The target was a GCN5-related N-acetyltransferase from Exiguobacterium, and the binder was a nanobody.

Target sequence: MGTIFLRPYQLSDAEQLLELNVKNQLHFEYWMPVKPQANAYTLTKQQERIEQMMENSLSDRSYAFGVFLTENNQLIGDVSAVFVERFPAETCMIGYQLDREHNGKGIMAEAVRQAARILFETHQFHRLRAEVMPENIGSIRVLEKVGFRREGLAKKSLYINGAWEDFILFALLKEEFLFD

Starting nanobody: EVQLVESGGGLVQPGGSLRLSCAASGRTSYIQEEAWFRQAPGQEREFVAGIRLSDGTILYADSVRGRFTNSRDNSKNTLYLQMNSLRAEDTAVYYCAAELLLRNVRNLGFWWEIYWGQGTLVTVSS

In silico complex, binder last:
């Protein structure tokens, strides 16, 4: 039995999503070039976000999976796939986040692996990509554990907190993915 | 901060036409999509028409396809809904919405944020 499971968000998750986001507000927001609205941390706003994520999934524009603890169904993070490009690319970009109290336990690597399986098998992507700042050793380790390959460096590609930052470009092909 | 202001609502006879506008201001460069929604009394809010800003792709709800035209003037950050052949069932408050995709670039997380206008009333009656 695995420690976590993934599923799409449902409207019944709105209270847990609010709790996750409030608990982690400073941790999540520090590296956001554009901050959420001042009123973003309300139940109504979480319901709107879940509804939008559901609609985007139905229309193949993006996918979002809550990461839940198996033992108590607690929501502890998510994995998202955005910037979906179909034929001729069949590619999306993944992103992920985890509750700060669950960091460093191998949980995120397992979550990303489960999400990759869904994206390759159910949604038939050919290629998954990710972008990571070089000093973010934890995220680099997560991606490498799942089997992502470094493909390049985008030098000074995004302005964040007063500086232009580099990003390492990662990718994983369906044929490279170890489904077991 | 993004602000959306709708205008152009009013009273019109069946078969008539009306043009709605939605002016966007503030940090509009992060907007990914804009859309029109409507809500009739006692009904849930429903999608009417949308536009993806990156490539201009336009979508319509089946109930308005062929009668409504969604368009955008990028120089004015203004979305338009041209409504022709109006019917009584088109009576509703019409809302403009903008979807922003925010990103945590260190944790790699994504955050969908939706801004709404305050609405403009369209009444179709004889």
């Amino acid at each position: 039995m695995g420690t976590i499971f993934l599923r799409p968000y449902q409207l019944s998750d709105a209270e847990q999503l609010l709790e996750l986001n409030v608990k982690n507000q400073l941790h999540f927001e520090y590296w956001m070039p554009v901050k959420p609205q001042a009123n973003a941390y309300t139940l109504t706003k979480q319901q709107e976000r879940i509804e939008q994520m559901m609609e985007n999934s139905l229309s193949d524009r993006s996918y979002a999976f809550g990461v839940f603890l198996t033992e108590n169904n607690q929501l502890i993070g998510d994995v998202s796939a955005v910037f979906v490009e179909r034929f001729p690319a069949e590619t999306c970009m993944i992103g992920y986040q985890l509750d700060r109290e669950h960091n460093g336990k191998g949980i995120m690597a397992e979550a990303v692996r489960q999400a990759a399986r869904i994206l390759f098998e159910t949604h038939q992507f050919h290629r998954l990509r990710a972008e990571v700042m070089p000093e973010n050793i934890g995220s680099i380790r997560v991606l490498e554990k799942v089997g992502f390959r470094r493909e390049g460096l985008a030098k000074k590609s995004l302005y964040i907190n007063g500086a232009w930052e580099d990003f390492i470009l990662f990718a994983l092909l369906k044929e490279e993915f170890l489904f077991d | 901060e993004v602000q959306l202001v709708e205008s152009g609502g009013g009273l019109v006879q069946p078969g008539g036409s009306l043009r709605l506008s939605c002016a966007a201001s503030g940090r509009t460069s992060y907007i990914q999509e804009e859309a029109w929604f409507r809500q009739a009394p006692g009904q849930e809010r429903e999608f009417v028409a949308g536009i993806r800003l990156s490539d201009g792709t336009i979508l319509y709800a089946d109930s308005v396809r062929g009668r409504f035209t969604n368009s955008r003037d990028n120089s004015k950050n203004t979305l338009y809904l041209q409504m022709n052949s109006l019917r009584a069932e088109d009576t509703a408050v019409y809302y403009c919405a903008a979807e922003l995709l925010l990103r945590n670039v260190r944790n790699l997380g994504f955050w969908w944020e939706i801004y709404w206008g305050q609405g403009t009333l369209v009444t179709v009656s004889s």

Every structure and outcome here was computed, and no affinity was measured. Residues are numbered sequentially along each chain, with no antibody numbering scheme.

The starting design sat on the target mainly through its long CDR3. Binder V105 lay among target W31, P33, I160 and F167, while binder L108 and G109 made backbone hydrogen bonds with target Y96. Binder F110 covered target V82, M93 and G95, and binder W111 nestled against target M32, P36, Y41 and R49. CDR1 and CDR2 contributed less, reaching target V34 and R61.

Each mutant carried several substitutions in the binder and was compared with the parent sequence, meaning the best design up to that point.

## Mutant 1: R103K, G109T

There was reason to expect that R103K with G109T made binding weaker. Lysine kept the salt bridge to target E131. Threonine touched target Q97 but lacked the glycine's backbone hydrogen bond to target Y96, a possible cost that could not be separated from the lysine's effect.

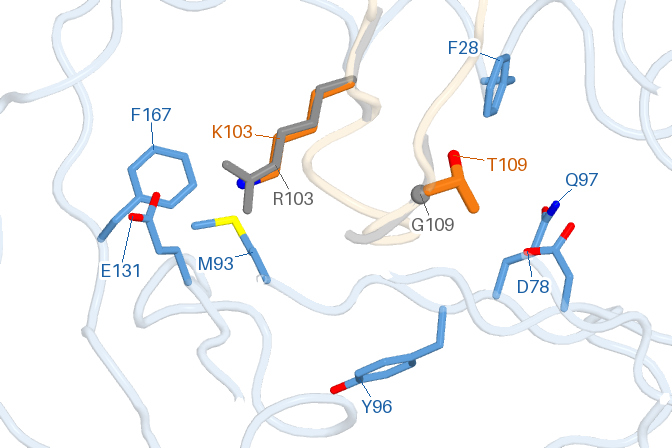
R103K and G109T near target Y96, Q97 and E131, with old side chains gray, new ones orange and target residues blue. Throughout, dashed lines are the polar contacts of just the one model drawn; the description keeps to bonds found in a majority of the models.

## Mutant 2: R52W, I114R

Provided R52W and I114R were present, the binder's hold was predicted to tighten. Binder R52 had faced a like charge, target R61. Tryptophan removed that repulsion and lay against target N56 and R61, and binder D55 and T57 now bonded to R61 in place of binder E33. Binder R114 gave up the isoleucine's packing but added a backbone hydrogen bond to target Q37. This became the parent sequence.

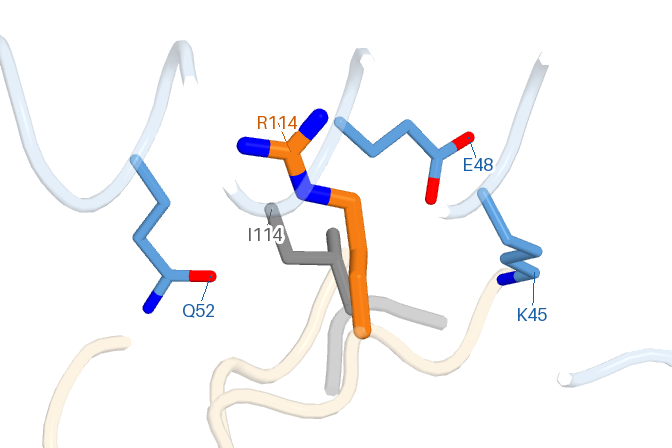
I114R beside target K45, E48 and Q52.

## Mutant 3: L59V, N104Y, R106K

Probably, L59V, N104Y and R106K left the binder binding less tightly. Tyrosine reached target Q97 but lost the asparagine's hydrogen bond to the backbone of target F28. Lysine preserved the arginine's contacts, and position 59 hardly met the target in either form. The binder also lost its salt bridge from E113 to target R49.

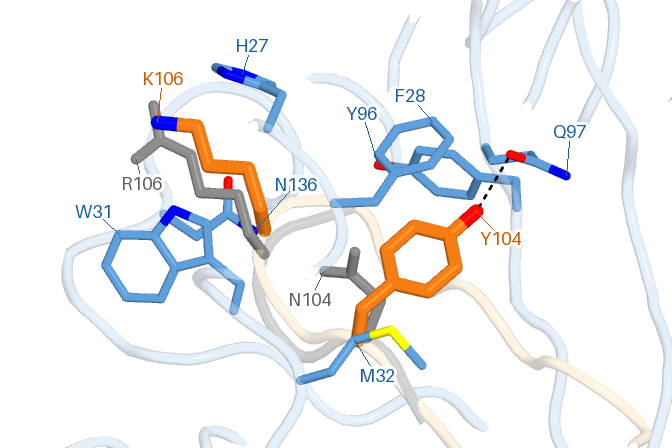
N104Y and R106K among target F28, W31, Q97 and N136.

## Mutant 4: R27I, E99H, Y115S

The R27I, E99H, Y115S variant was predicted to bind about as well as the parent sequence, which was kept. Isoleucine settled against target V34, histidine hydrogen-bonded to target Q52, and serine to target Q37. These gains may have been offset by binder E113 losing bonds to target Q37 and R49.

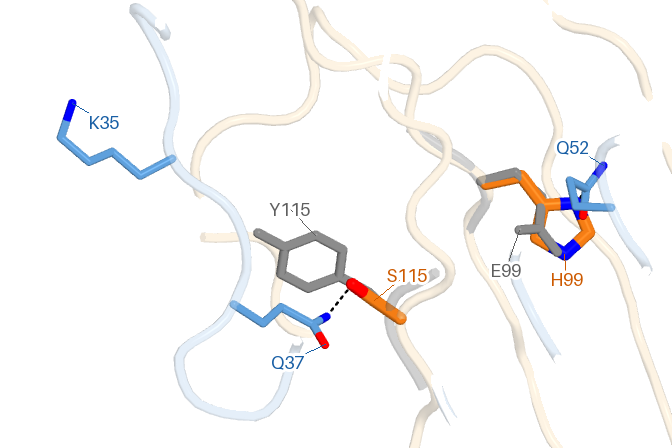
E99H and Y115S near target Q37 and Q52.

## Mutant 5: L102M, G109Y

There was reason to expect that L102M with G109Y made binding neither stronger nor weaker. Tyrosine kept the backbone bond to target Y96 and added hydrogen bonds to target N21 and Q97, so there was room for a large ring. However, methionine lost the leucine's contact with target M32 and P36, and binder N104 let go of target F28.

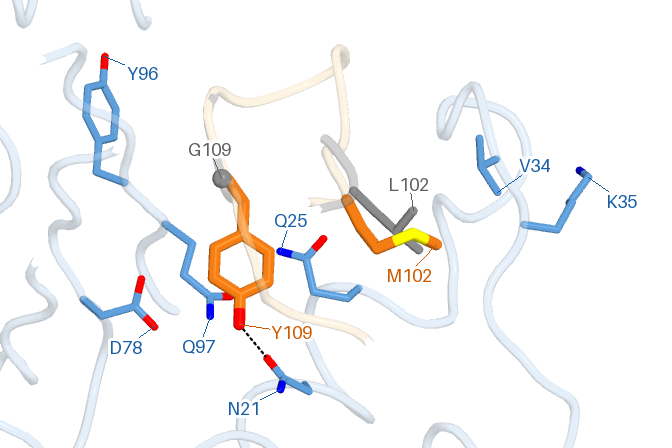
G109Y and L102M near target N21, V34, Y96 and Q97.

## Mutant 6: E33R, W52R, R114I

With E33R, W52R and R114I present, the hold was predicted to loosen. This mutant undid both adopted substitutions and put another positive charge, binder R33, close to target R61. Binder D55 and T57 lost their bonds to that arginine, suggesting that it made a poor neighbour for nearby positive side chains.

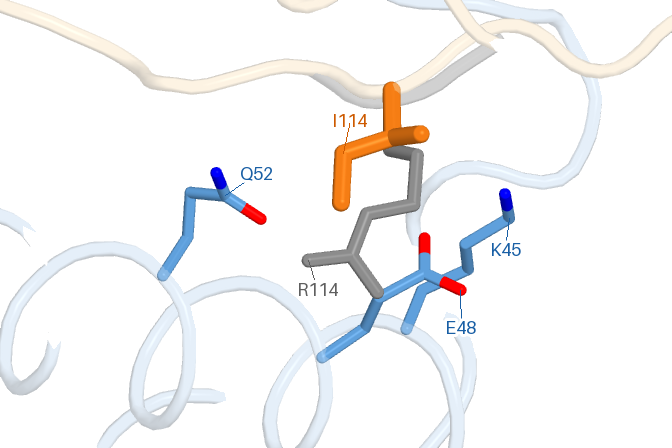
R114I beside target K45, E48 and Q52.

## Mutant 7: E33D, D55E, L59F

Probably, E33D, D55E and L59F left the binder gripping less tightly. Binder D33 gained a salt bridge to target R61, but the longer glutamate at binder position 55 lost one, and binder T57 lost its hydrogen bond. Phenylalanine found no lasting partner. Where the acid sat seemed to matter as well as its charge.

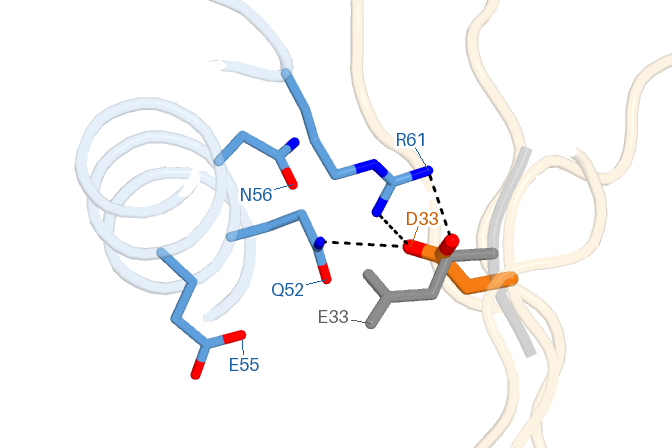
E33D near target E55, N56 and R61.

## Mutant 8: Y30E, E113G, R114K

The Y30E, E113G, R114K variant was predicted to bind far worse. It could not be placed reliably on the target, so its contacts were unknown. Binder Y30 had covered hydrophobic target V34, an unpromising partner for glutamate. Glycine removed a side chain that had bonded to target Q37 and R49, while binder R114 had held target Q37 and K45 through backbone bonds. Any of these changes could have contributed.

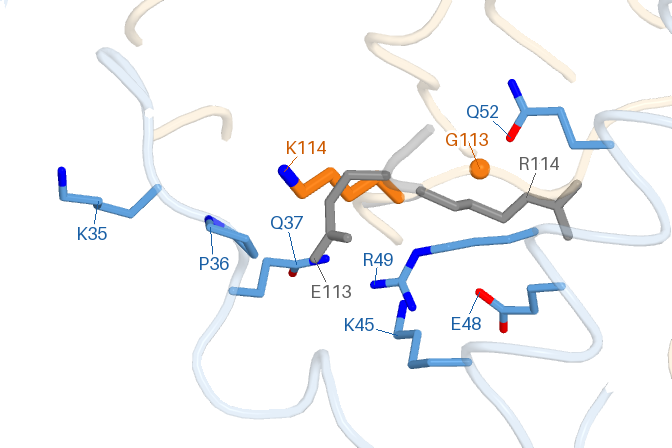
E113G and R114K, laid onto the parent's pose, near target Q37, K45 and R49.

## Mutant 9: V105L, F110Y

There was reason to expect that V105L with F110Y left binding much as it was. Leucine kept the backbone bond to target W31 and stayed in the hydrophobic pocket, gaining target L158 while losing M133. Tyrosine still covered target V82 and G95, trading M93 for S80 and F83. Both sites apparently tolerated a little extra bulk.

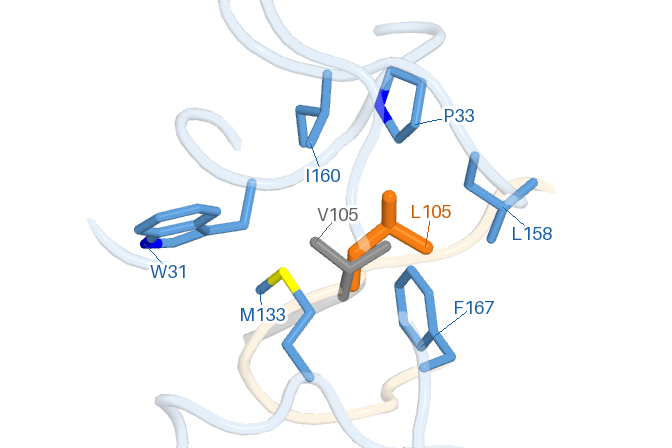
V105L among target W31, P33, L158, I160 and F167.

## Mutant 10: Y30M, L108F

With Y30M and L108F present, the binder's grip was expected to hold steady. Methionine took over the contact with target V34. Phenylalanine retained the backbone bond to target Y96 and spread onto target G95 and E131, but the broader contact brought the pair no predicted advantage.

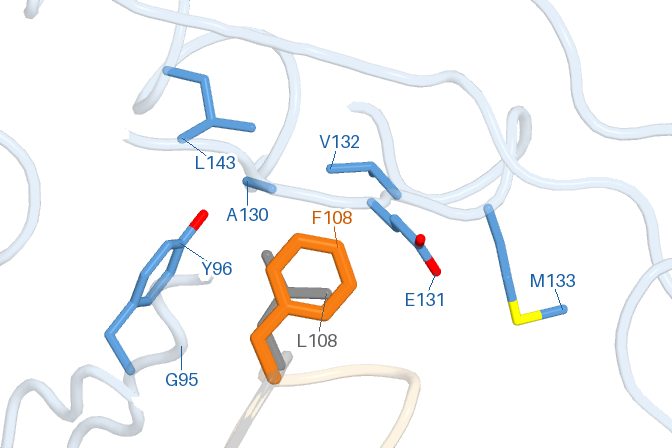
L108F beside target G95, Y96, E131 and V132.

## Mutant 11: Y30L, L108M, G109T

Probably, Y30L, L108M and G109T left the binder binding more tightly. Leucine still met target V34. Flexible methionine reached target E131, L158 and F167, while threonine lay along target G95, Y96 and Q97. Both gave up backbone bonds to Y96, so better packing may have compensated. G109T had also appeared in the first mutant, which suggested that its companions mattered. All three entered the parent sequence.

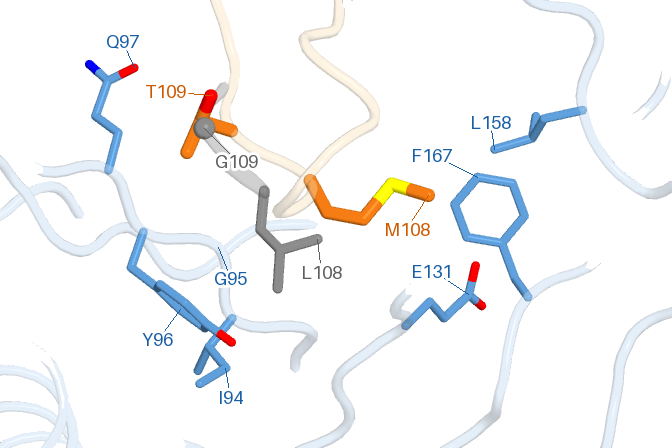
L108M and G109T near target Y96, Q97, L158 and F167.

## Mutant 12: R27S, R103K

The R27S, R103K variant was predicted to bind about as well as its parent. Serine largely withdrew from target V34. Binder R103 only grazed the target in this parent, and lysine did likewise while keeping the positive charge. Neither arginine appeared essential.

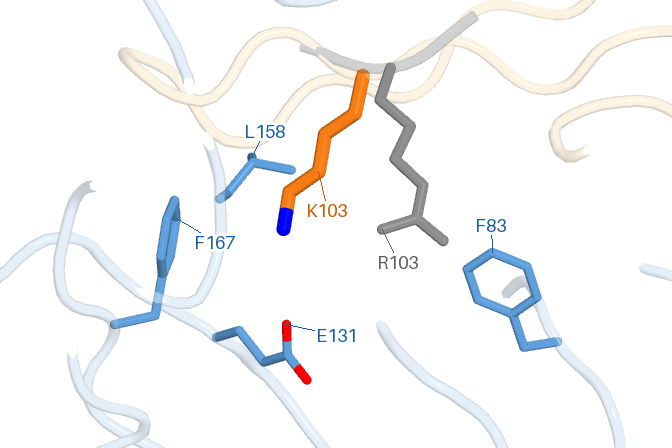
R103K near target F83, E131, L158 and F167.

## Mutant 13: R106S, T109P, R114K

There was reason to expect that R106S, T109P and R114K made binding weaker. Serine lost the arginine's packing against target W31 and N136, along with the backbone bond to N136. Proline, which has no backbone NH to donate, left target G95 and Y96 and touched F28. Lysine kept the backbone bonds at position 114, making the other two the likelier causes.

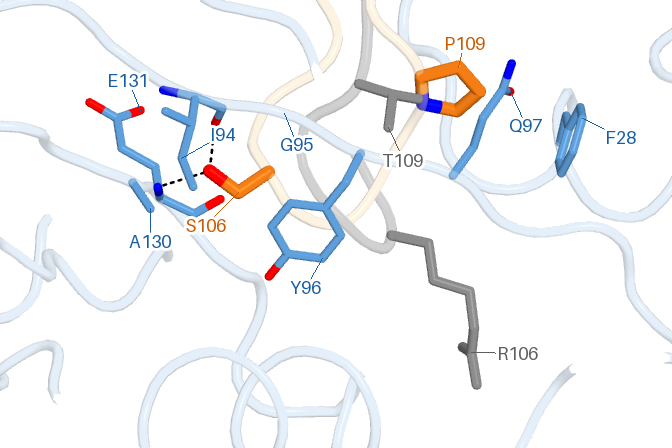
R106S and T109P near target F28, Y96 and Q97, with the old binder laid onto the new pose.

## Mutant 14: L30I, L102Y, R106K

With L30I, L102Y and R106K present, the hold was predicted to loosen greatly. Isoleucine and lysine reproduced their predecessors' contacts. Tyrosine exchanged target M32 for K35, and farther off, binder D55 lost its salt bridge to target R61. The ring may have fitted poorly, but the contacts did not explain so large a drop.

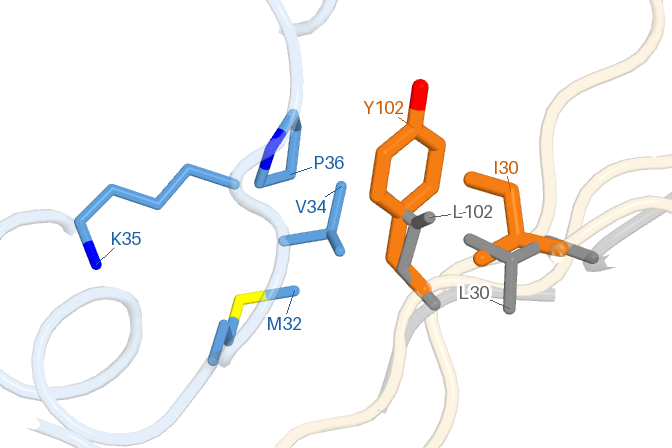
L102Y and L30I beside target M32, V34, K35 and P36.

## Mutant 15: R103E, V105L

Probably, R103E with V105L left the binder binding far less tightly. Glutamate made only glancing contact, while leucine lost the backbone bond to target W31 and most of the pocket, retaining target L158. V105L had been tolerated in an earlier parent, so suspicion fell on the charge reversal. An acid near target E131 might have displaced the loop, though that was not tested alone.

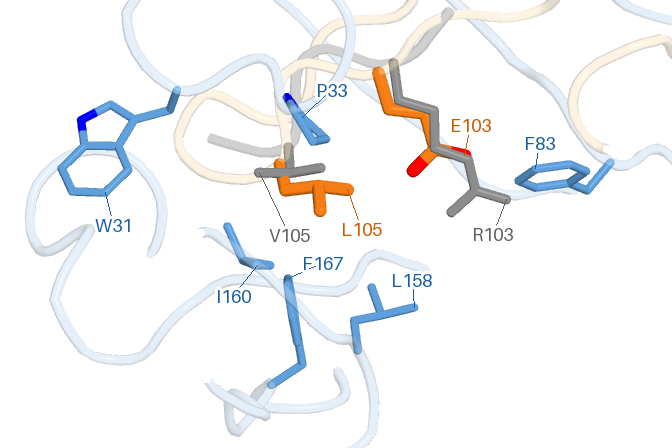
V105L and R103E near target W31, F83, L158 and F167.

## Mutant 16: W52R, N107D, Y115A

The W52R, N107D, Y115A variant was predicted to bind far worse. Arginine again confronted target R61, and binder D55 again lost its salt bridge. Aspartate lacked the asparagine's hydrogen bonds to target Y96 and N136, and alanine scarcely reached target Q37. The damage was spread over separate parts of the interface.

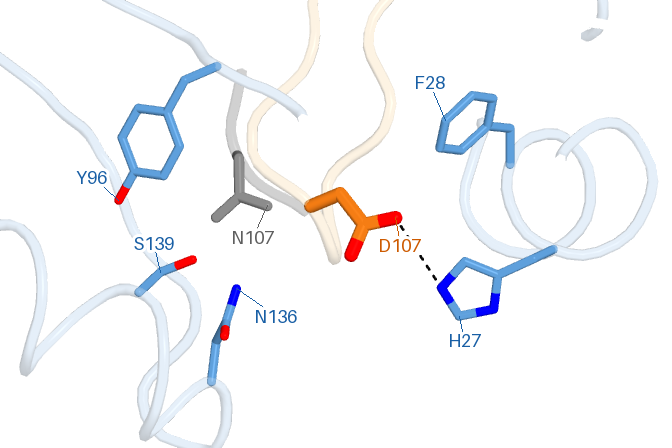
N107D near target F28, Y96 and N136.

## Mutant 17: R27S, E33K, E99D

There was reason to expect that R27S, E33K and E99D made binding stronger. Binder E33 had sat near a like charge, target E55, and lysine turned that into a salt bridge. The arginine tried there earlier had instead lain against target R61. Aspartate gained a hydrogen bond to target Q52, though it too lay near target E55, and serine left the interface. The charge reversal was a plausible contributor, and all three were carried forward.

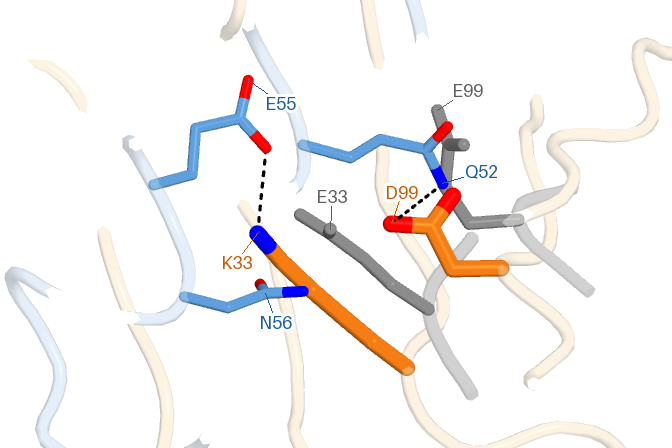
E33K and E99D near target Q52, E55 and N56.

## Mutant 18: L102I, E113Q

With L102I and E113Q present, the hold was predicted to stay about the same, and the parent sequence was kept. Isoleucine matched the leucine's contacts with target M32, V34 and P36. Glutamine lost the salt bridge to target R49 but still lay against target P36 and Q37 and bonded to the latter's backbone. The charge therefore seemed dispensable.

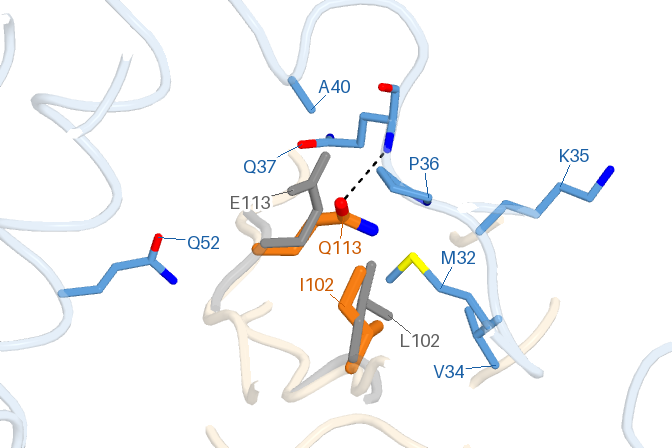
E113Q and L102I beside target M32, V34, P36 and Q37.

## What the predictions favored

The best design was mutant 17, which had accumulated R27S, Y30L, E33K, R52W, E99D, L108M, G109T and I114R. It had a confidently modelled interface and was predicted to bind far better than the start.

Final nanobody: EVQLVESGGGLVQPGGSLRLSCAASGSTSLIQKEAWFRQAPGQEREFVAGIWLSDGTILYADSVRGRFTNSRDNSKNTLYLQMNSLRAEDTAVYYCAADLLLRNVRNMTFWWERYWGQGTLVTVSS

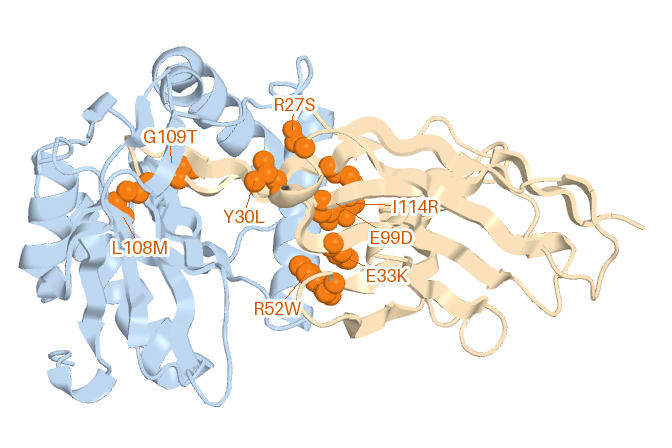
The final complex, with the target pale blue, the binder pale orange and side chains that differ from the start shown as orange spheres.

CDR3 carried most of the interface. The predictions favored leucine or isoleucine at binder position 102, against target M32, V34 and P36, and valine at 105, bonded to the backbone of target W31. They favored methionine at 108 together with threonine at 109, beside target Y96 and Q97, and an aromatic ring at 110, over target V82. Binder W111 and W112 made extensive contacts but were never varied. The best design also kept a positive charge at 103, asparagine at 104 and 107, and arginine at 106 and 114, while glutamate or glutamine served at 113.

Outside CDR3, the predictions favored a hydrophobic side chain at binder position 30 for target V34, lysine at 33 for target E55, and tryptophan at 52 with aspartate at 55 for target R61.

They argued against arginine facing target R61, acids at binder positions 30, 103 and 107, tyrosine at 102 or 104, proline at 109 and glycine at 113. Each of these was tried only alongside other substitutions, so the warnings apply most firmly to those combinations.